Biochemist: The target is the CRISPR-associated endoribonuclease Cas2 from Brooklawnia sp.: MTLIAAYDVRDDDRRAHLAAMLQSLGDRIQKSVFVLMVDSDSFSELRLRARQIIDTDTDSLLFFRQCATCWESHVPLGQGHVPDEVTHWAVF

The starting antibody Fv, with heavy (HC) and light (LC) chains each numbered sequentially, is: VH: EVQLQQSGTVLARPGASVKMSCEASGYTSKYYYIHWVKQRPGQGLEWIGAIIPANGFASYIQKFKGKAKLTAVTSTTSVYMELSSLTNEDSAVYYCTLETLRSFGGYWGQGTLVTVSA VL: EIVLTQSPVTLSVTPGDSVSLSCRASRDIGDNLHWFQQTSHESPRLLIKYASTLLSGIPSRFSGSGSGTDFTLSINSVETEDFGMYFCQQSYGTKYTFGGGTKLEIK

Here is the predicted structure of the unmutated complex.
Amino acid sequence: MTLIAAYDVRDDDRRAHLAAMLQSLGDRIQKSVFVLMVDSDSFSELRLRARQIIDTDTDSLLFFRQCATCWESHVPLGQGHVPDEVTHWAVF
Amino acid sequence: EVQLQQSGTVLARPGASVKMSCEASGYTSKYYYIHWVKQRPGQGLEWIGAIIPANGFASYIQKFKGKAKLTAVTSTTSVYMELSSLTNEDSAVYYCTLETLRSFGGYWGQGTLVTVSA
Amino acid sequence: EIVLTQSPVTLSVTPGDSVSLSCRASRDIGDNLHWFQQTSHESPRLLIKYASTLLSGIPSRFSGSGSGTDFTLSINSVETEDFGMYFCQQSYGTKYTFGGGTKLEIK
């Protein structure tokens, strides 16, 4: 499944840890935004582990599931780009 | 089956440095931590730190910052720990352990014995 | 950094007794507490993860409970193979710590 993970984490150490975990599972597309390609079991474990990393009082982490056709319709502007091993989409 | 193979026993002099290895096999996920744990003879367990080999992110307990350095080569399953400025207090068995998204702390290496003597 | 305090330091029992080992955290860690056994010169063995989840292959006489700051490992009817050291470990955040250990020894 394709997910967009977006976070707002105040502490530098927690933010670095969360980013490192997400980067091991996908690609950074914005400063605090990742695209992930994981199966449902890995996503369940990811949510559990992420809850251990963040502080629920001050931090936020959102996951948005993308359908395949929805993801392929993305429109990058400026320095924005998305990972594609076969096709290089429009990058400005 | 997951296995962690550690490098062999090290004899070292005070003030030297030692670099030991931990190699994971039987595991295919990209996300995992390799943790390092110290145990002196007859003593308890001390957590040193951990590294995510996929991107090199490392975290250390304060006591071991500057003493231990964790590294990984992104194209291999090998992780290394270097201990610097060795003293008698560094004589111990050092374990590596594997943590994954699905499995917590159930896989341990056999340990690397470090003996520091003049 | 999070301190785990294990008690008692030593527990002397006879095979067949039931025992409880305590681990107290210096702050709320939710259920991020794990129990290890070390009965020989070998590496520790994970018994329980996330306070209460018994690992596959671990005898059902072992159980764990607690959340927040107070955690308990229970052994119902201790067997001779159970004598040794027990450690708790917390996995809250990026820096883990171990407790000092409890020695379970034959009376």

Structural biologist: All structures and changes in binding here are predictions, not measurements.

Biochemist: Trial 1 changes HC isoleucine 52 to valine and HC arginine 102 to tyrosine. What happens?

Structural biologist: The starting design, our reference, has no dependable placement on Cas2, so its contacts are unknown. The variant is a poorer predicted binder. Its placement is also uncertain, leaving the loss unexplained.

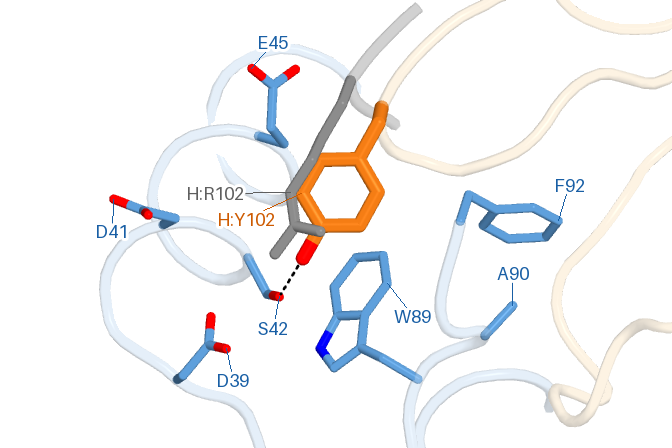
HC arginine 102 to tyrosine near target Glu45, Trp89 and Phe92, with the old side chain gray, the new orange and target residues blue. Throughout, dashed lines are the polar contacts of just the one model drawn; the discussion ignores those that don't recur across predictions.

Biochemist: What about HC lysine 30 to leucine with HC leucine 101 to asparagine?

Structural biologist: This pair also gives a poorer predicted binder. Without trustworthy contacts before or after, I can't blame either substitution.

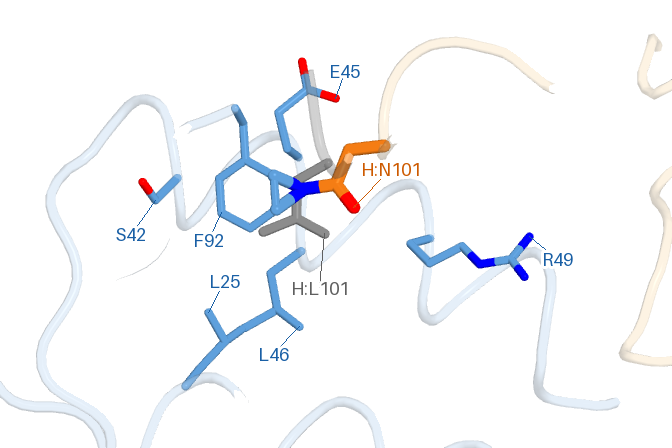
HC leucine 101 to asparagine, with target Leu25, Leu46 and Arg49.

Biochemist: And HC asparagine 55 to glutamate?

Structural biologist: The result is a poorer predicted binder, and neither structure is reliable enough to say why.

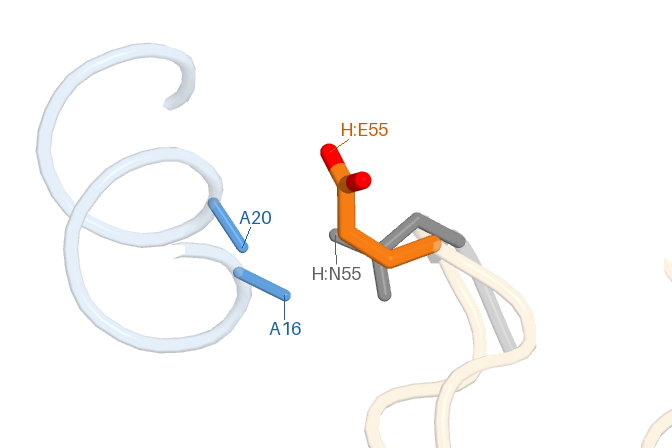
HC asparagine 55 to glutamate near target Ala16 and Ala20, with the old binder superimposed on the new pose.

Biochemist: Trial 4 takes LC asparagine 32 to phenylalanine.

Structural biologist: The asparagine's partners are unknown. The variant is a better predicted binder and becomes the reference. It adopts a credible pose, with LC Phe32 against target Leu48, Arg51 and Gln52. The ring probably covers the leucine and the nonpolar stems of the other two side chains.

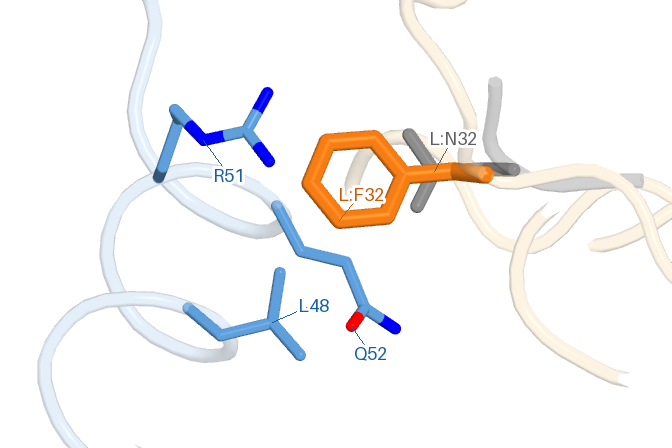
LC asparagine 32 to phenylalanine, with target Leu48, Arg51 and Gln52.

Biochemist: How about HC isoleucine 52 to leucine plus LC threonine 94 to proline?

Structural biologist: The isoleucine touches target His17 and Ala20, and the threonine target Asp13, Arg14 and His17. Replacing both makes a far poorer predicted binder. The pose becomes uncertain. Proline may distort CDR-L3, or leucine may fit badly, but their effects can't be separated.

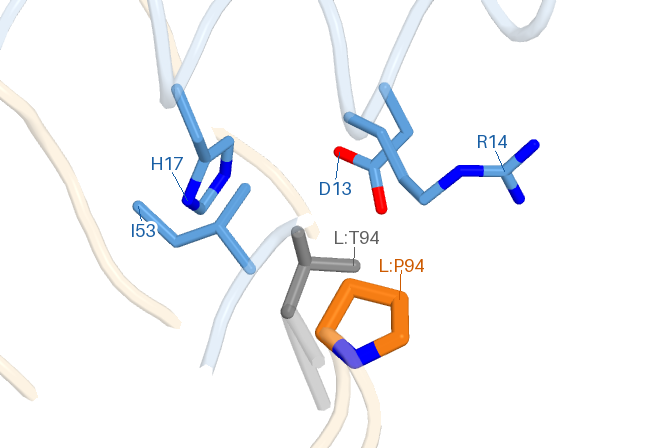
LC threonine 94 to proline, overlaid on the earlier pose near target Asp13, Arg14 and His17.

Biochemist: Next come HC tyrosine 33 to valine and LC phenylalanine 32 to glutamate.

Structural biologist: The tyrosine rests against target His17 and hydrogen-bonds to it, while the phenylalanine covers target Leu48, Arg51 and Gln52. This is a much poorer predicted binder. No reliable pose remains, plausibly because two aromatic contacts disappear together.

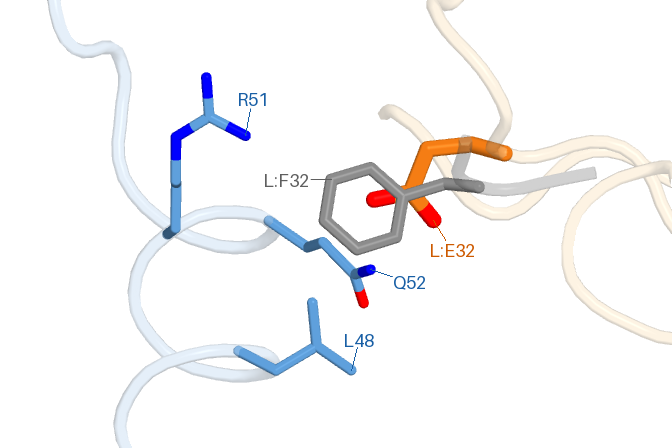
LC phenylalanine 32 to glutamate, with target Leu48, Arg51 and Gln52.

Biochemist: What does HC isoleucine 52 to valine do alone?

Structural biologist: The isoleucine, in CDR-H2, lies against target His17 and Ala20. Shortening it yields a poorer predicted binder. Valine reaches only Ala20. LC Tyr50 also loses its hydrogen bond to target Arg49, and LC Thr94 its contact with target Asp13, suggesting that one carbon helps seat the wider interface.

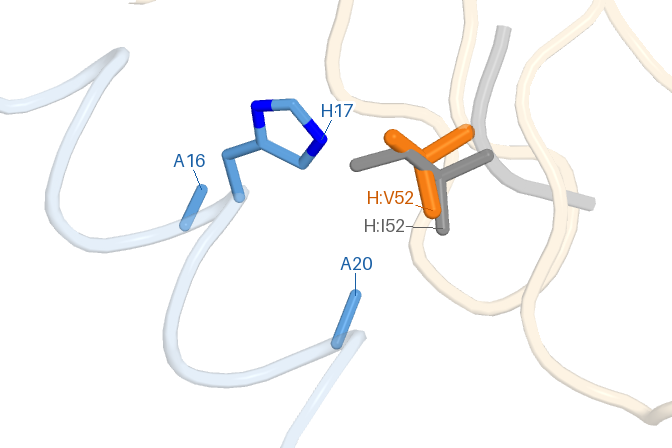
HC isoleucine 52 to valine, with target Ala16, His17 and Ala20.

Biochemist: Trial 8 combines HC lysine 30 to arginine and HC tyrosine 33 to glutamate, both in CDR-H1.

Structural biologist: The lysine touches target Ser24, and the tyrosine hydrogen-bonds to target His17. Together the substitutions produce a far better predicted binder, our new reference. HC Arg30 hydrogen-bonds to the Ser24 backbone, while HC Glu33 keeps a bond to His17 and adds a salt bridge to target Arg49.

Nearby, HC Tyr31 gains contacts with target Leu25 and Arg49, and HC Asn55 bonds to the backbone of target Ala20, although some packing on target Asp13, His17 and Ala20 is lost. The richer polar network probably explains the gain, but the credit belongs to the pair.

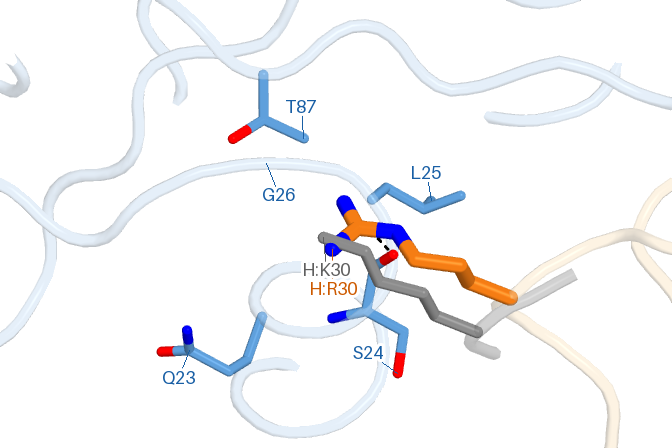
HC lysine 30 to arginine, with target Gln23, Ser24 and Thr87.

Biochemist: And LC tyrosine 92 to phenylalanine?

Structural biologist: This CDR-L3 tyrosine leans on target Asp55 and hydrogen-bonds to it. Removing the hydroxyl gives a better predicted binder, which becomes the reference. The ring still meets Asp55. Contacts alone don't explain the gain; perhaps the bond never repaid the cost of stripping water from the hydroxyl.

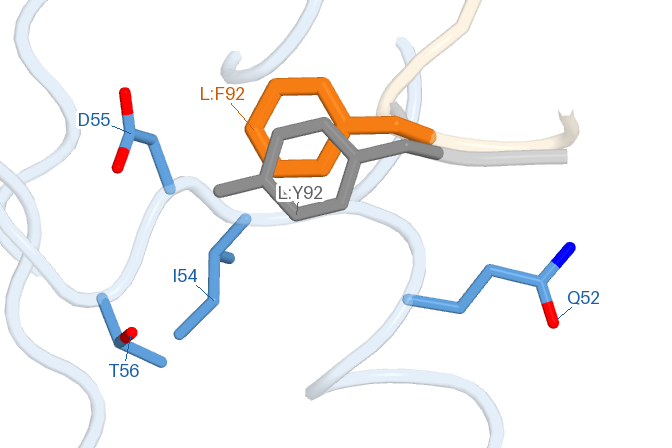
LC tyrosine 92 to phenylalanine, with target Gln52, Ile54 and Asp55.

Biochemist: What follows from HC tyrosine 31 to leucine with LC threonine 94 to alanine?

Structural biologist: The tyrosine sits on target Met21, Ser24 and Leu25 and hydrogen-bonds to Arg49. The threonine bonds to target His17 and the Asp13 backbone. We get a poorer predicted binder. Leucine touches target Met21, Leu25, Glu45 and Leu46, and alanine touches Asp13, but the hydrogen bonds are gone. Nonpolar contact apparently doesn't compensate, though either substitution could be responsible.

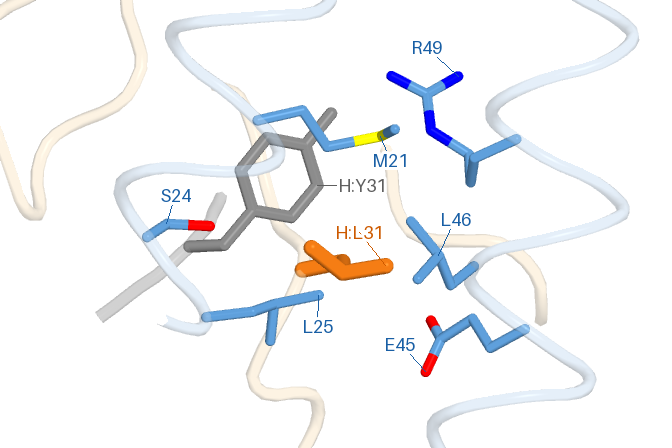
HC tyrosine 31 to leucine, with target Met21, Leu25 and Arg49.

Biochemist: Trial 11 changes HC glutamate 99 to leucine.

Structural biologist: From CDR-H3, the glutamate forms a salt bridge with target Arg49 and a hydrogen bond with Gln52. Predicted binding is about the same, so the reference stays. Leucine rests against Arg49, and LC Asp31 loses its salt bridge to target Arg51. Packing may offset the lost polar bonds.

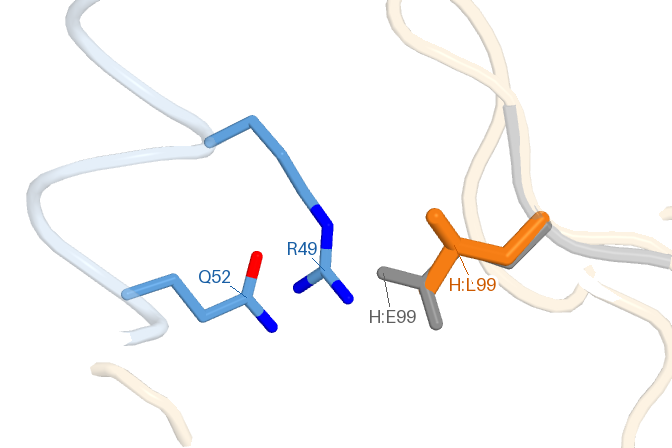
HC glutamate 99 to leucine, with target Arg49 and Gln52.

Biochemist: And HC glutamate 33 to asparagine?

Structural biologist: That glutamate links target His17 and Arg49. Asparagine makes a poorer predicted binder. Shorter and uncharged, it only grazes His17 and forms no salt bridge, while neighboring contacts rearrange. Reach and negative charge both seem useful here.

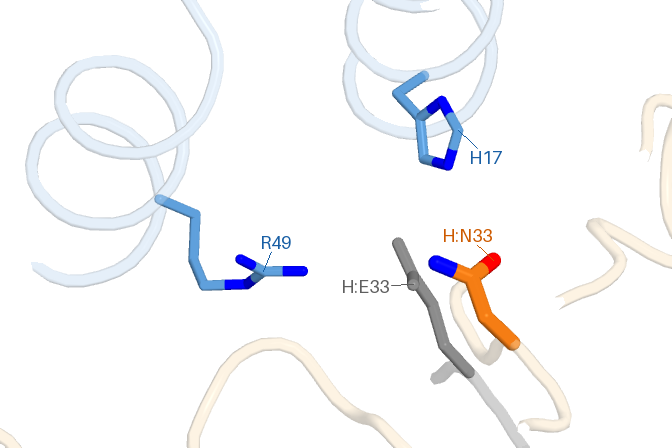
HC glutamate 33 to asparagine, with target His17 and Arg49.

Biochemist: What about HC threonine 28 to isoleucine?

Structural biologist: The threonine just brushes target Ala90. The variant is a comparable predicted binder and isn't kept. Isoleucine finds no lasting partner, so this CDR-H1 position looks peripheral.

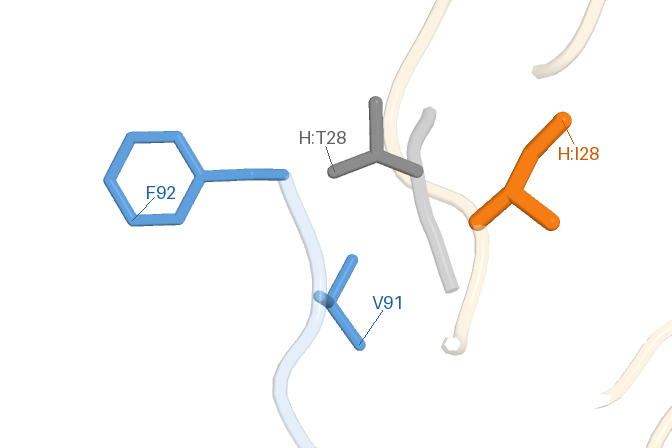
HC threonine 28 to isoleucine, with target Val91 and Phe92.

Biochemist: Trial 14 takes HC phenylalanine 57 to proline.

Structural biologist: This CDR-H2 ring lies across Ala16, His17 and Ala20 on a target helix. With proline, the design is a far poorer predicted binder. It can't be placed reliably, perhaps because proline both removes the broad contact and constrains the loop.

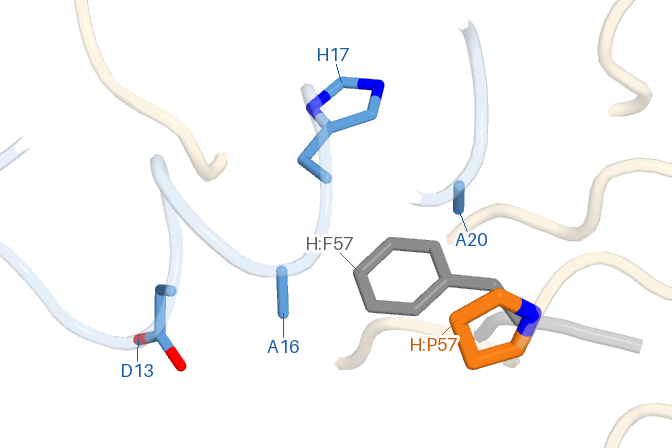
HC phenylalanine 57 to proline, overlaid on the earlier pose near target Ala16, His17 and Ala20.

Biochemist: How does HC leucine 101 to isoleucine fare?

Structural biologist: The leucine, in CDR-H3, nestles among target Leu25, Leu46, Arg49 and Trp89. Predicted binding hardly changes, and the reference stands. Isoleucine meets target Glu45, Leu46, Arg49 and Phe92, so this patch seems to accept either hydrophobic shape.

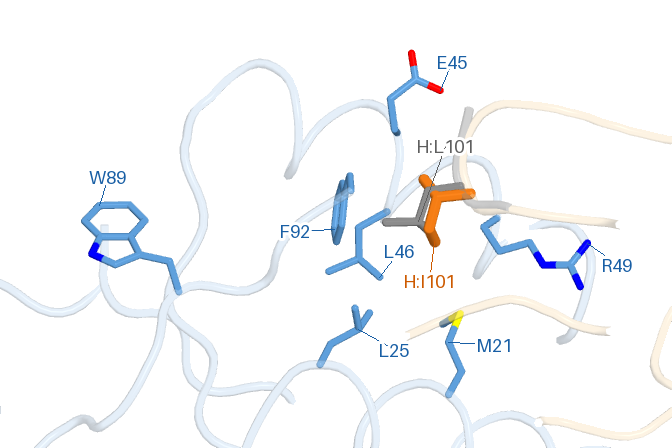
HC leucine 101 to isoleucine, with target Leu25, Leu46, Arg49, Trp89 and Phe92.

Biochemist: And HC glycine 106 to glutamate?

Structural biologist: The glycine has no persistent contact with Cas2. This is neither a better nor a poorer predicted binder, so glycine stays. LC Ser91 gains packing on target Gln52, but the glutamate finds no steady partner, which probably explains the tolerance.

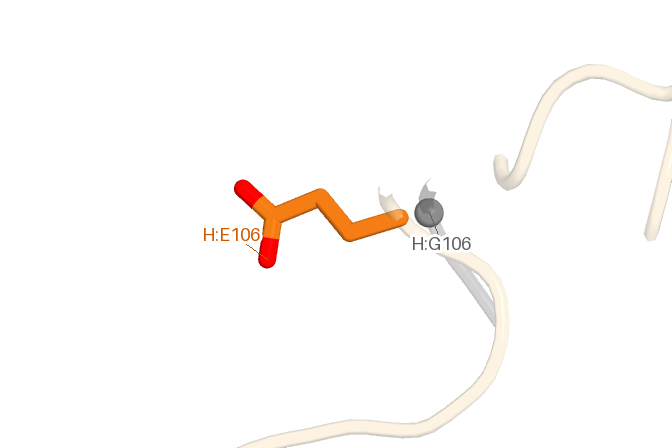
HC glycine 106 to glutamate, with no target residue near enough to draw.

Biochemist: What about HC phenylalanine 57 to glutamate?

Structural biologist: Again, the ring covers target Ala16, His17 and Ala20. The substitution leaves a much poorer predicted binder. Glutamate touches the alanines but misses His17. HC Asn55 loses its bond to the Ala20 backbone, and LC Arg27 and LC Phe92 lose target Asp55. As with proline, losing the ring probably matters, and a charge is ill suited to covering alanines.

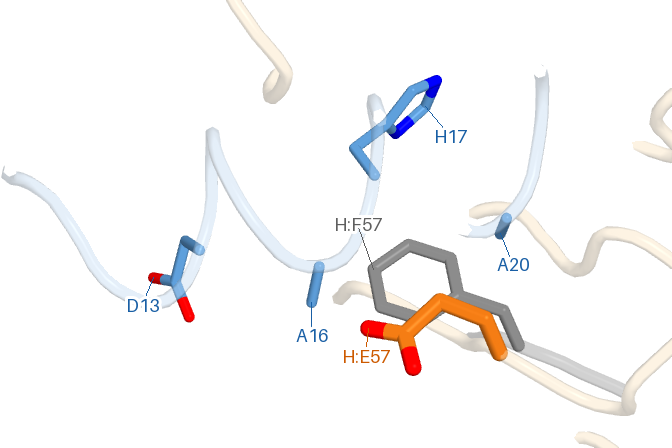
HC phenylalanine 57 to glutamate, with target Asp13, Ala16, His17 and Ala20.

Biochemist: Which design is best overall?

Structural biologist: The reference from trial 9, a far better predicted binder than the start. It carries HC Arg30, HC Glu33, LC Phe32 and LC Phe92: VH: EVQLQQSGTVLARPGASVKMSCEASGYTSRYYEIHWVKQRPGQGLEWIGAIIPANGFASYIQKFKGKAKLTAVTSTTSVYMELSSLTNEDSAVYYCTLETLRSFGGYWGQGTLVTVSA VL: EIVLTQSPVTLSVTPGDSVSLSCRASRDIGDFLHWFQQTSHESPRLLIKYASTLLSGIPSRFSGSGSGTDFTLSINSVETEDFGMYFCQQSFGTKYTFGGGTKLEIK

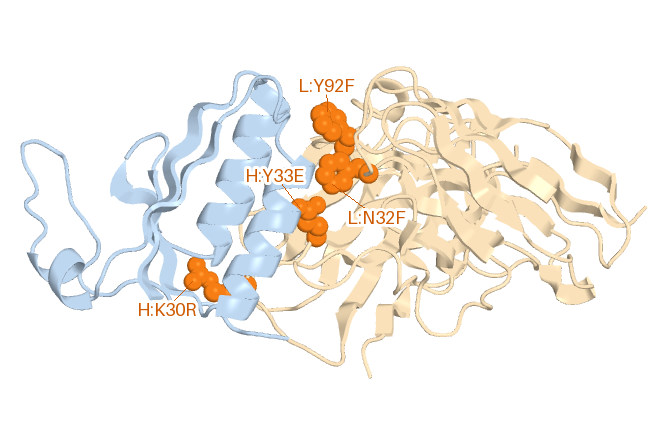
The final complex, with the target pale blue, the binder pale orange and side chains that differ from the start as orange spheres.

Biochemist: So what does this target want from a binder?

Structural biologist: The predictions favor aromatic rings around a polar network. Phenylalanine suits HC 57 over target Ala16, His17 and Ala20, LC 32 against target Arg51 and Gln52, and LC 92 beside target Asp55. HC 52 prefers isoleucine to valine, while HC 101 accepts leucine or isoleucine.

For the network, they favor HC Glu33 spanning target His17 and Arg49, together with HC Arg30 at the backbone of target Ser24. HC Tyr31 and LC Thr94 add hydrogen bonds. LC Tyr50, LC Ser91, LC Gly93 and LC Tyr96 also bond to target Gln52 in the model, though no trial varies them.

The predictions argue against proline or glutamate at HC 57, asparagine at HC 33, and making HC 31 and LC 94 nonpolar together. They don't reward every polar bond: HC 99 tolerates leucine, and LC 92 does better without its hydroxyl.